A minibinder against the MG459 homolog of Mycoplasma pneumoniae

The surface covered by this binder lies on an uncharacterized Mycoplasma pneumoniae protein, the MG459 homolog. It consists of two helical segments with neighboring strands and loops, where aromatic and small side chains sit among many arginines and lysines. All structures and outcomes described here are computed, and none has been checked by experiment.

Target sequence: MQFRVGLGKKKYRIKPRAEQKNKFWIGGVEIEDSKYIYDHDASDDASDVIQLAVADALFGATALGDGQIVFNKEKTQIPLKGNPRKEAPRILARTYNFIRKNWYINNIDITLEIPSQQKMDDYKHAIFDFICTALRITELTINLKVREPLNPNEISCLAVVLVERQRLK

Starting binder: VMSFEEIIRETKRLFRIYSRRYRRYFGGDDGDDDDDDDDGDFAIDEEDLLNIIRNEYPFLTDDEIREVARRVLQ

This is the structural model for those sequences.
């Protein structure tokens, strides 16, 4: 029986929202009362600190290389079809589709660091629903913790996954 | 304590919910892109069902998981 652990991390600078058109996505959910937006050129991808951290952890656990996937950059070992901006909400589902024949997800533990001015309690259920649906896992296997960041100008996510060699066909 | 029949019934319910949500989030045409083969990549199948059962009922043996899946899909 083979088990593997993967660690994933994603960090973004953030800035106060001031009538910016950019949406603020976290865990597949648009934060409609967002106090912040990502402080980078979002024209190239759909930024989502949780999705990218979890995908990074899954790449690490399954030895698929560095999990920093940028949709409009170098090809990864998991090709993303179509327009990267349209495909970014599908990154978790595609990541798991690639690995699920060989690997089973035992559990995922997620720590999101976001300034407490942004209340997240009302979004946690929707984030669980999205992640669980994308990875076809149940809420028994996933945990989300929210913490205050040391740097108030940053949002970060750390994800740890435990996977096991798939034995059911 | 759930009986085996209750597990099958609950698993049928979960499979329907996951199938519907998965198609809503990731399946079907959600634009006028002509990526015809992408829609087929986002449907829940038997392998997903086995993993859901195993995930929800970790005390089941592999044979029991397969039997629950067989009963759900019959």
């Amino acid at each position: 029986m083979q088990f593997r652990v993967g660690l994933g991390k994603k960090k973004y600078r953030i800035k106060p929202r001031a009538e910016q058109k950019n949406k603020f996505w976290i865990g597949g959910v648009e934060i409609e009362d967002s106090k912040y937006i990502y402080d980078h050129d979002a024209s190239d991808d759909a930024s989502d600190v949780i999705q990218l951290a979890v995908a990074d952890a899954l790449f690490g656990a399954t030895a698929l290389g560095d999990g920093q996937i940028v949709f409009n950059k170098e090809k990864t070992q998991i090709p993303l079809k179509g327009n990267p901006r349209k495909e970014a909400p599908r990154i978790l589902a595609r990541t798991y589709n690639f690995i699920r024949k060989n690997w089973y997800i035992n559990n995922i533990d997620i720590t999101l660091e976001i300034p407490s001015q942004q209340k997240m309690d009302d979004y946690k259920h929707a984030i669980f629903d999205f992640i669980c649906t994308a990875l076809r896992i149940t809420e028994l296997t996933i945990n989300l913790k929210v913490r205050e960041p040391l740097n108030p100008n940053e949002i970060s996510c750390l994800a740890v996954v435990l996977v096991e060699r798939q034995r059911l066909k | 304590v759930m009986s085996f029949e209750e597990i099958i019934r609950e698993t049928k319910r979960l499979f329907r919910i996951y199938s519907r949500r998965y198609r809503r989030y990731f399946g079907g045409d959600d634009g006028d892109d002509d990526d015809d083969d992408d829609d087929g990549d986002f449907a829940i199948d038997e392998e997903d069902l086995l993993n859901i059962i195993r995930n929800e009922y970790p005390f089941l043996t592999d044979d029991e998981i397969r039997e629950v899946a067989r009963r759900v899909l019959q």

The binder has 74 residues, so higher numbers belong to the target, and lower ones are the binder's unless stated otherwise. At the start, its first helix lays aromatic side chains around target Phe130 and Thr133. An acidic loop leads into the second helix, which faces Tyr96, Arg100, Tyr104 and Arg136. Each mutant is made from the running best and compared with it, and its mutations are carried forward only if it is favored.

The first mutant is Phe26→Tyr + Ile44→Val + Asp45→Ser. Phe26, in the first helix, nestles among Arg90, Ala93, Phe130, Thr133 and Ala134. In the loop, Ile44 touches Arg136 and Asp45 pairs with Arg100. The modelled interface deteriorates. Val44 still reaches Arg136, but Tyr26 loses Thr133, and Arg100 loses its salt bridges to both position 45 and Asp48. Lost charge pairing or a hydroxyl in a largely nonpolar site could be responsible.

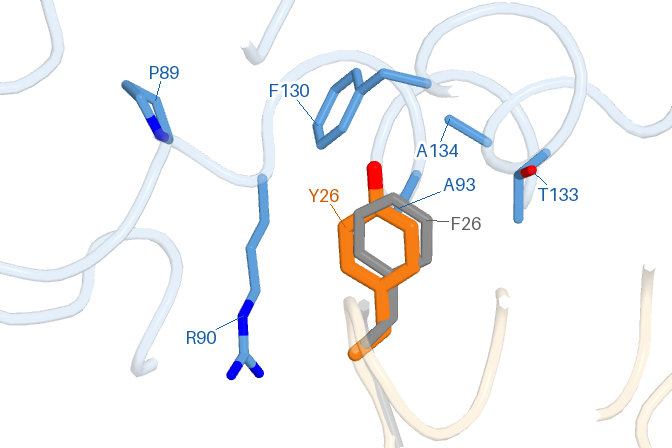
Phe26→Tyr, with the old side chain gray, the new one orange, and target residues including Arg90, Ala93 and Phe130 blue. Each close-up shows one of several predicted models, with close polar atoms joined by dashes; the text goes by what most predictions agree on, which may be fewer bonds.

Asn51→His + Asn55→Ser alters the second helix, where Asn51 hydrogen-bonds to Tyr96 and Gln166, and Asn55 to Tyr104 and Thr138. The calculation favors this pair, which becomes the running best. The binder shifts, and His51 lies against Tyr96, Arg100 and Tyr104 while bonding to the Arg100 backbone. Ser55 retains hydrogen bonds to Thr138. A polar ring plausibly suits the tyrosine-lined site, though either mutation may contribute.

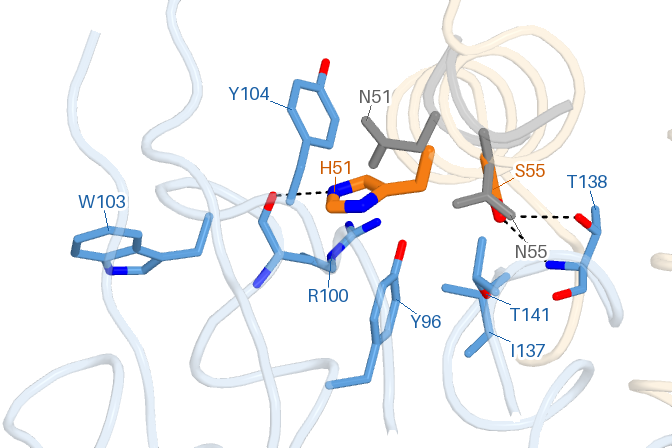
Asn51→His + Asn55→Ser with target Tyr96, Arg100, Tyr104 and Thr138.

In Asp29→Glu + Gly40→Thr + Glu56→Gln, the two loop residues start without lasting contacts, while Glu56 in the second helix hydrogen-bonds to Thr138. The mutant is predicted to bind better, and all three mutations are kept. Gln56 preserves the bond, Glu29 only grazes Lys86, and Thr40 stays free. These contacts do not explain the gain.

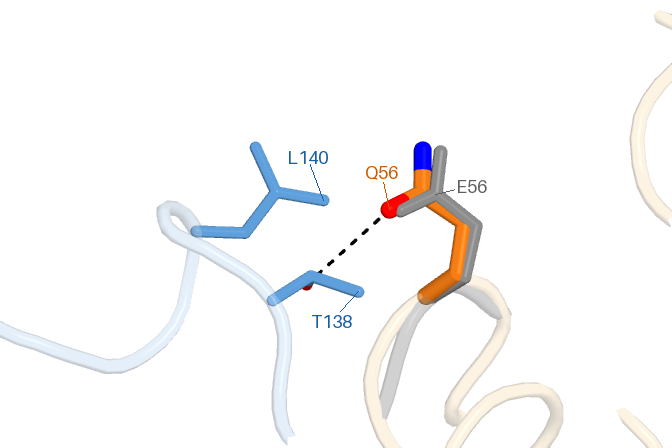
Glu56→Gln beside target Thr138 and Leu140.

Asp38→Pro + Asp39→Tyr + Phe42→Arg replaces loop residues that have no stable partner in the running best. The prediction hardly moves. Pro38 meets Ile78, and Tyr39 meets target Glu74, Arg94, Asn97 and Phe98, while Arg42 finds no partner. Added contact from a probably flexible loop seems to bring little.

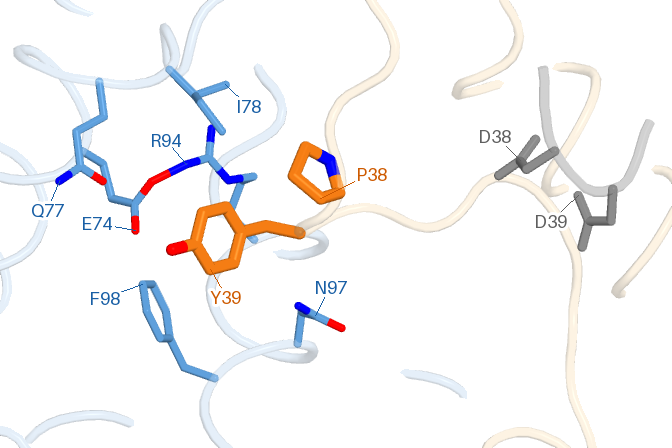
Asp38→Pro + Asp39→Tyr near target Ile78, Arg94 and Asn97, with the old binder laid onto the new pose.

Tyr18→Phe + Gln56→His involves two helices. Tyr18, in the first, touches Thr133 and Ile137 and bonds to the Ile137 backbone, while Gln56 bonds to Thr138. The calculation is indifferent. Both hydrogen bonds disappear, but Phe18 rests against Thr133 and Arg136, and His56 against Thr138, suggesting that these bonds are dispensable when packing remains.

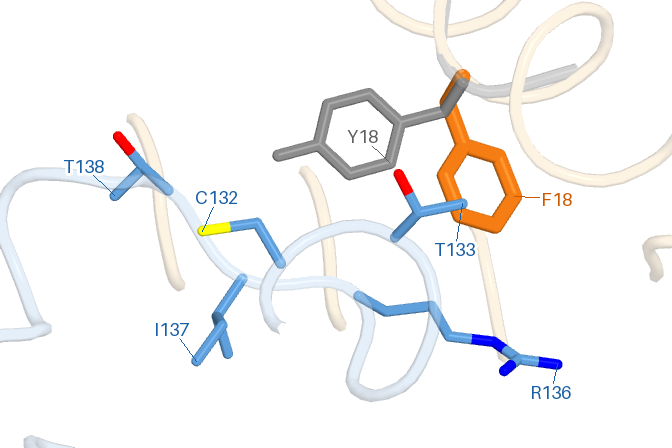
Tyr18→Phe with target Thr133, Arg136 and Ile137.

Next comes Asp30→Glu + Asp48→Gln + Arg54→Phe. Loop residue Asp30 is unengaged. In the second helix, Asp48 forms salt bridges with Arg100 and Arg136 and a hydrogen bond with Tyr96, while Arg54 leans on Tyr104 and pairs with Glu164. This mutant is strongly disfavored. The binder moves, Gln48 bonds instead to the backbone of Arg100 and Trp103, and neither Phe54 nor Glu30 holds a contact. The lost salt bridges are the likely cost.

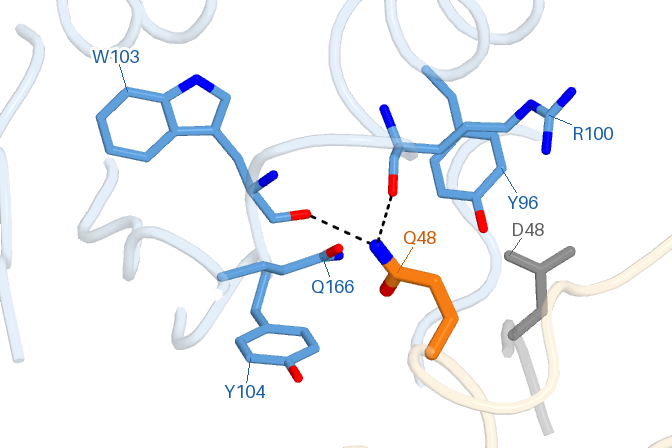
Asp48→Gln near target Tyr96, Arg100 and Trp103, with the old binder superimposed on the new pose.

Tyr18→Leu + Tyr25→Val exchanges two rings in the first helix, one lying on Thr133 and Ile137, the other on Phe130 and Thr133. Predicted binding is far worse. Leu18 scarcely reaches Thr133, and Val25 retains only Phe130. Since phenylalanine is tolerated at position 18, these smaller aliphatic groups probably lack the reach and broad face of a ring.

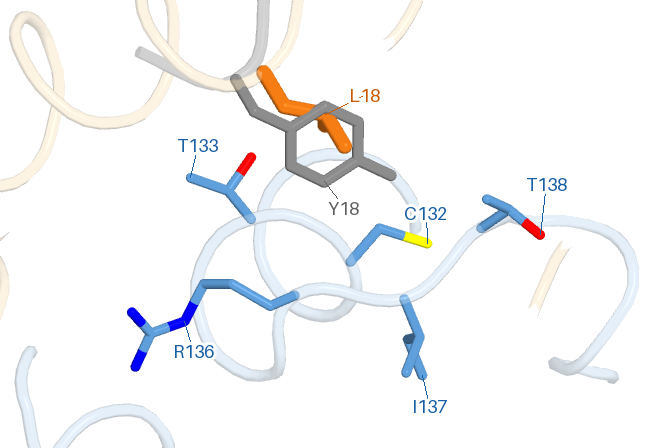
Tyr18→Leu with target Thr133, Arg136 and Ile137.

In the same helix, Arg21→Thr + Tyr25→Asp replaces an arginine that pairs with Asp129 and bonds to Thr133, along with the ring over Phe130. The calculation disfavors the result. Thr21 merely touches Thr133, and Asp25 gains a salt bridge to Arg85 but sits close to Asp129. Charge repulsion there may compound the loss of the original salt bridge and aromatic contact.

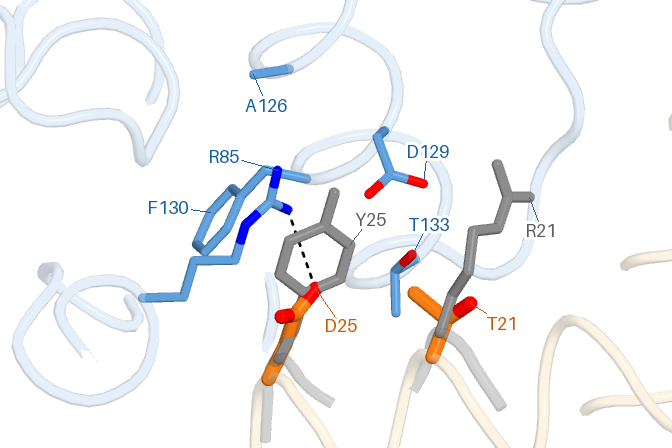
Arg21→Thr + Tyr25→Asp with target Arg85, Asp129, Phe130 and Thr133.

Glu47→Gly + Asp48→Thr changes adjacent acids in the second helix. Both pair with Arg100, while Glu47 also touches Lys101 and Asp48 engages Tyr96 and Arg136. The modelled interface deteriorates sharply. Thr48 keeps the Tyr96 bond and the Gly47 backbone bonds to Tyr104, but the salt bridges vanish, the binder shifts, and His51 leaves Tyr96 and Arg100. The acids probably help position this helix, which glycine may also destabilize.

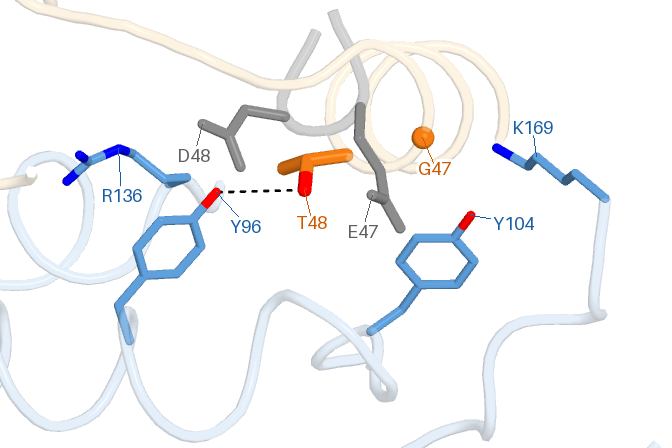
Glu47→Gly + Asp48→Thr near target Tyr96, Tyr104 and Arg136, with the old binder laid onto the new pose.

Met2→Leu + Ser55→Asn combines a position that makes no contact with the serine that touches Ile137 and bonds to Thr138. It is predicted to bind worse. Leu2 remains free, while Asn55 hydrogen-bonds to Tyr104, Thr138 and Thr141. This richer network does not explain the decline, although serine may simply fit better alongside His51.

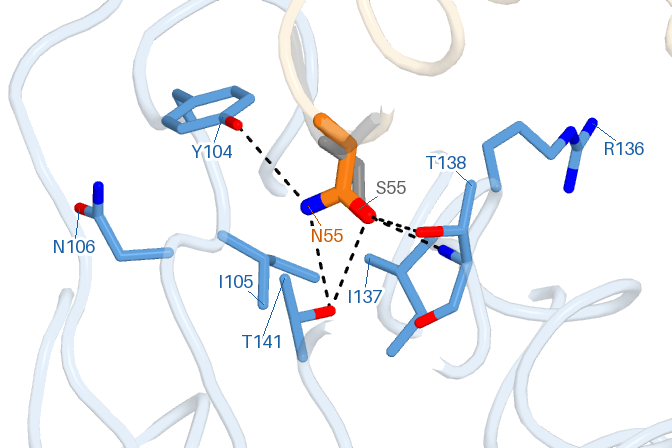
Ser55→Asn with target Tyr104, Thr138 and Thr141.

His51→Glu + Arg54→Tyr replaces the ring set among Tyr96, Arg100 and Tyr104, and the arginine paired with Glu164. The calculation disfavors it by a wide margin. Glu51 still touches both tyrosines but loses Arg100, despite their opposite charges. Tyr54 stays on Tyr104 and hydrogen-bonds to Asn106 and Glu164. These bonds apparently cannot offset the combined loss of the histidine contacts and the salt bridge.

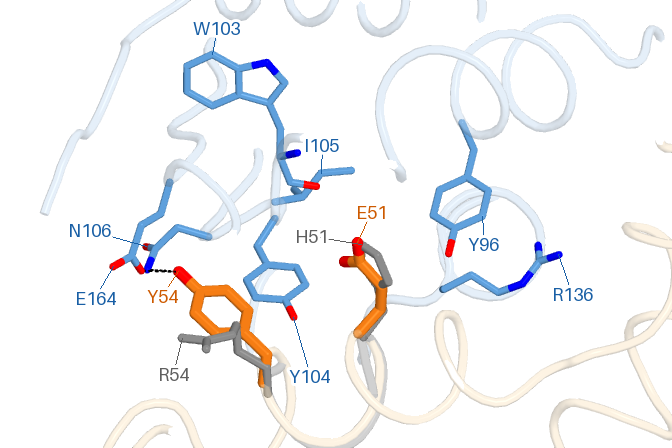
His51→Glu + Arg54→Tyr with target Tyr96, Tyr104, Asn106 and Glu164.

In Glu47→Met + Gln56→Glu, the outgoing residues provide a salt bridge to Arg100 and a hydrogen bond to Thr138, respectively. Predicted binding is essentially unchanged. Both interactions go, yet Met47 still lies along Arg100 and Lys101, and Glu56 against Thr138. A long side chain may therefore serve at position 47 even without a charge.

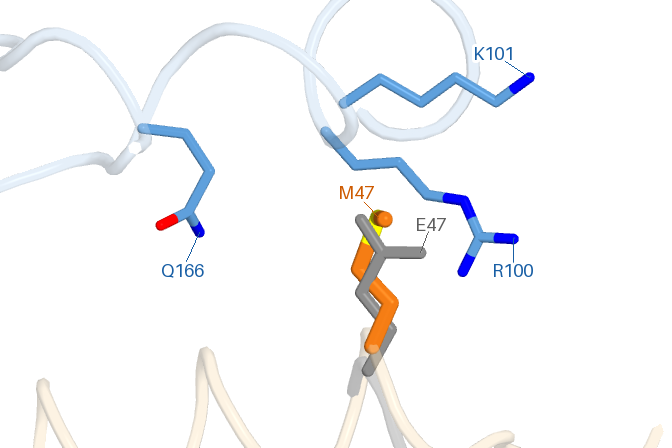
Glu47→Met with target Arg100, Lys101 and Gln166.

Asp35→Glu + Asp45→Glu + Gln56→Tyr lengthens two loop acids, one brushing Lys81 and one paired with Arg100, and replaces the glutamine bonded to Thr138. The modelled interface holds level. Glu35 has no partner, Glu45 keeps the salt bridge, and Tyr56 touches Thr138 without bonding to it. Position 56 again appears permissive.

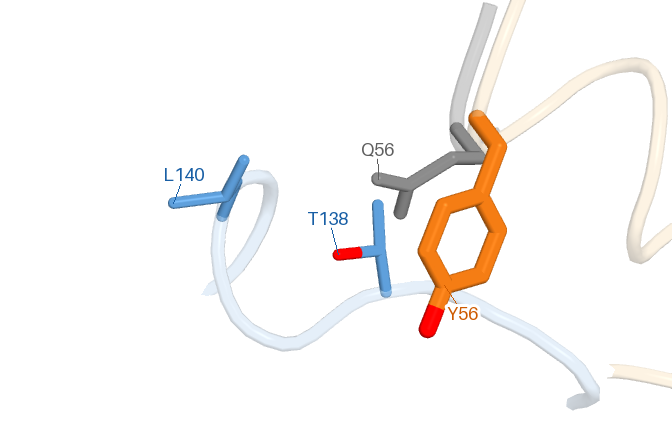
Gln56→Tyr beside target Thr138 and Leu140.

Glu47→Asp + Gln56→Lys shortens the acid lying along Arg100 and Lys101 and puts a positive charge in place of the amide bonded to Thr138. This combination is disfavored. Asp47 forms salt bridges with Arg100, Lys101 and Lys169 but loses the packing, and Lys56 only touches Thr138. That fits a need for length at position 47, though adding lysine near a basic surface may also hurt.

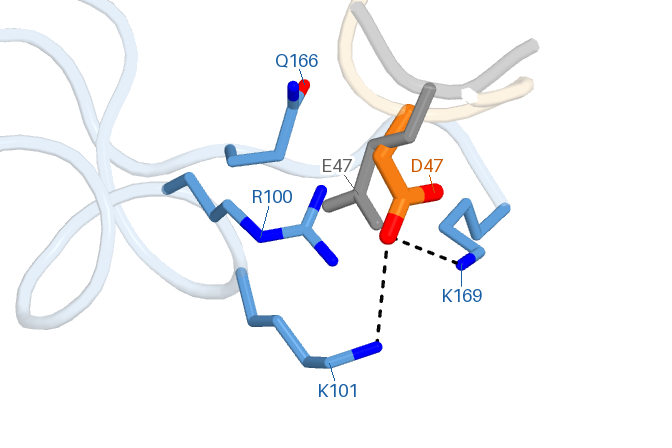
Glu47→Asp with target Arg100, Lys101 and Lys169.

Tyr22→Asn replaces a ring in the first helix that rests on Thr133 and Arg136. The modelled interface improves, making this the running best. Asn22 hydrogen-bonds to Arg136, which now also contacts Ile44 and His51. His51 gains a bond to Gln166, while Glu47 loses its salt bridge to Arg100. The gain belongs to this one mutation, perhaps because a small polar group lets Arg136 settle more closely against the binder.

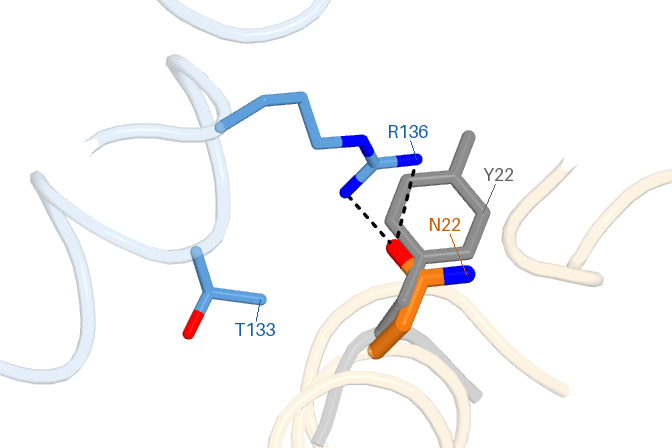
Tyr22→Asn with target Thr133 and Arg136.

Asp39→Tyr, now on its own, changes a loop residue with no regular partner. The calculation shows no preference. Tyr39 only skims Arg94, so its earlier, broader contacts do not recur in this setting.

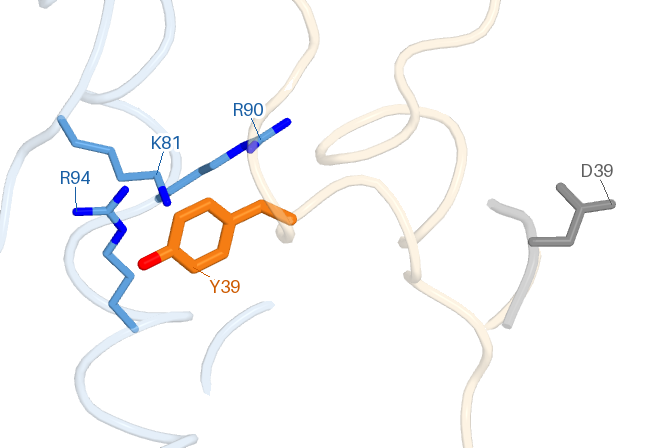
Asp39→Tyr near target Lys81, Arg90 and Arg94, with the old binder superimposed on the new pose.

In Glu29→Ser + His51→Phe + Ser55→Gly, Glu29 starts in faint contact with Pro84 and Lys86. His51 bonds to Gln166 and the Arg100 backbone, and Ser55 to Thr138 and Thr141. The mutant is predicted to bind worse. Ser29 is free, Phe51 occupies the histidine's site without its hydrogen bonds, and Gly55 offers only a backbone bond to Tyr104. The loss of polar side chains at positions 51 and 55 is a plausible cause, but their shares cannot be separated.

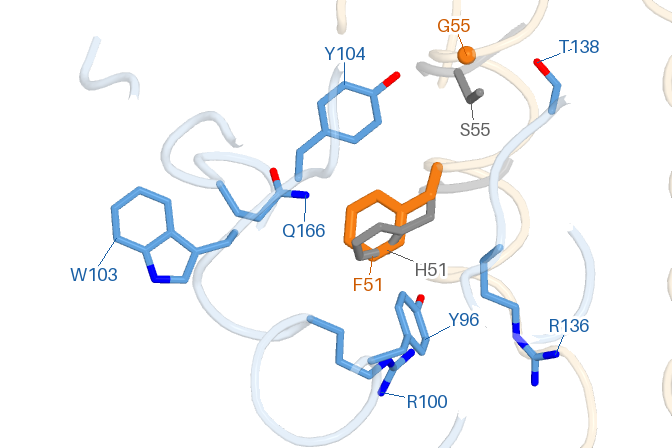
His51→Phe + Ser55→Gly with target Tyr96, Arg100, Tyr104 and Thr138.

Phe15→Tyr + Asp39→Tyr changes a residue in the first helix and one in the loop, neither in lasting contact with the target. Predicted binding stays about the same. Tyr15 remains unengaged and Tyr39 just brushes Asn97, consistent with both lying outside the core interface.

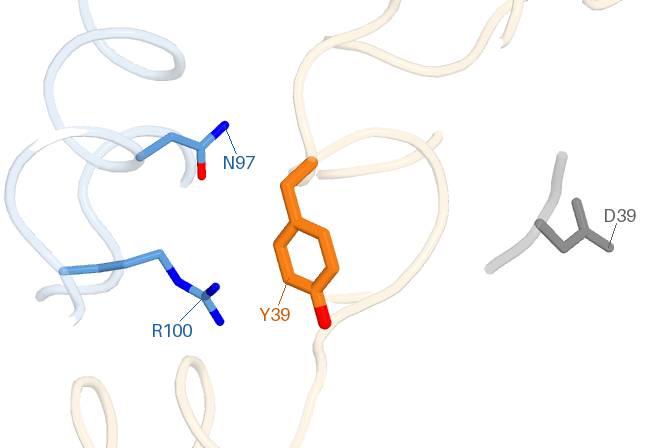
Asp39→Tyr near target Asn97 and Arg100, with the old binder laid onto the new pose.

The best design overall carries Tyr22→Asn + Asp29→Glu + Gly40→Thr + Asn51→His + Asn55→Ser + Glu56→Gln. It is predicted to bind far better than the starting binder, and its interface is modelled with confidence.

Final binder: VMSFEEIIRETKRLFRIYSRRNRRYFGGEDGDDDDDDDDTDFAIDEEDLLHIIRSQYPFLTDDEIREVARRVLQ

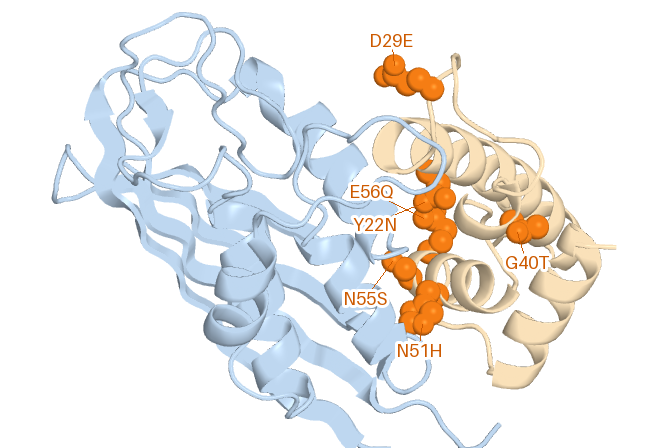
The whole final complex, with the target pale blue, the binder pale orange, and side chains that differ from the start as orange spheres.

Against this target, the predictions favor an interface carried by two helices. In the first, they favor aromatic rings at positions 18, 25 and 26 around target Phe130 and Thr133, arginine at 21 facing Asp129, and asparagine at 22 to hydrogen-bond with Arg136. In and just before the second, they favor acids at 45 and 48 facing the target's arginines, a long side chain at 47, histidine at 51 among the target's tyrosines, arginine at 54, and serine at 55 beside Thr138. Only the preference at 22 is isolated by a single mutation, and the others are inferred from combinations.

Position 56 accepts several side chains, and extra contacts from loop positions 38 and 39 bring no computed benefit. The changes to avoid most are the combinations that strip the rings from 18 and 25 or remove the charge at 48 or 54. An acid close to target Asp129 also appears unfavorable, and additional hydrogen bonds or salt bridges do not by themselves ensure better predicted binding.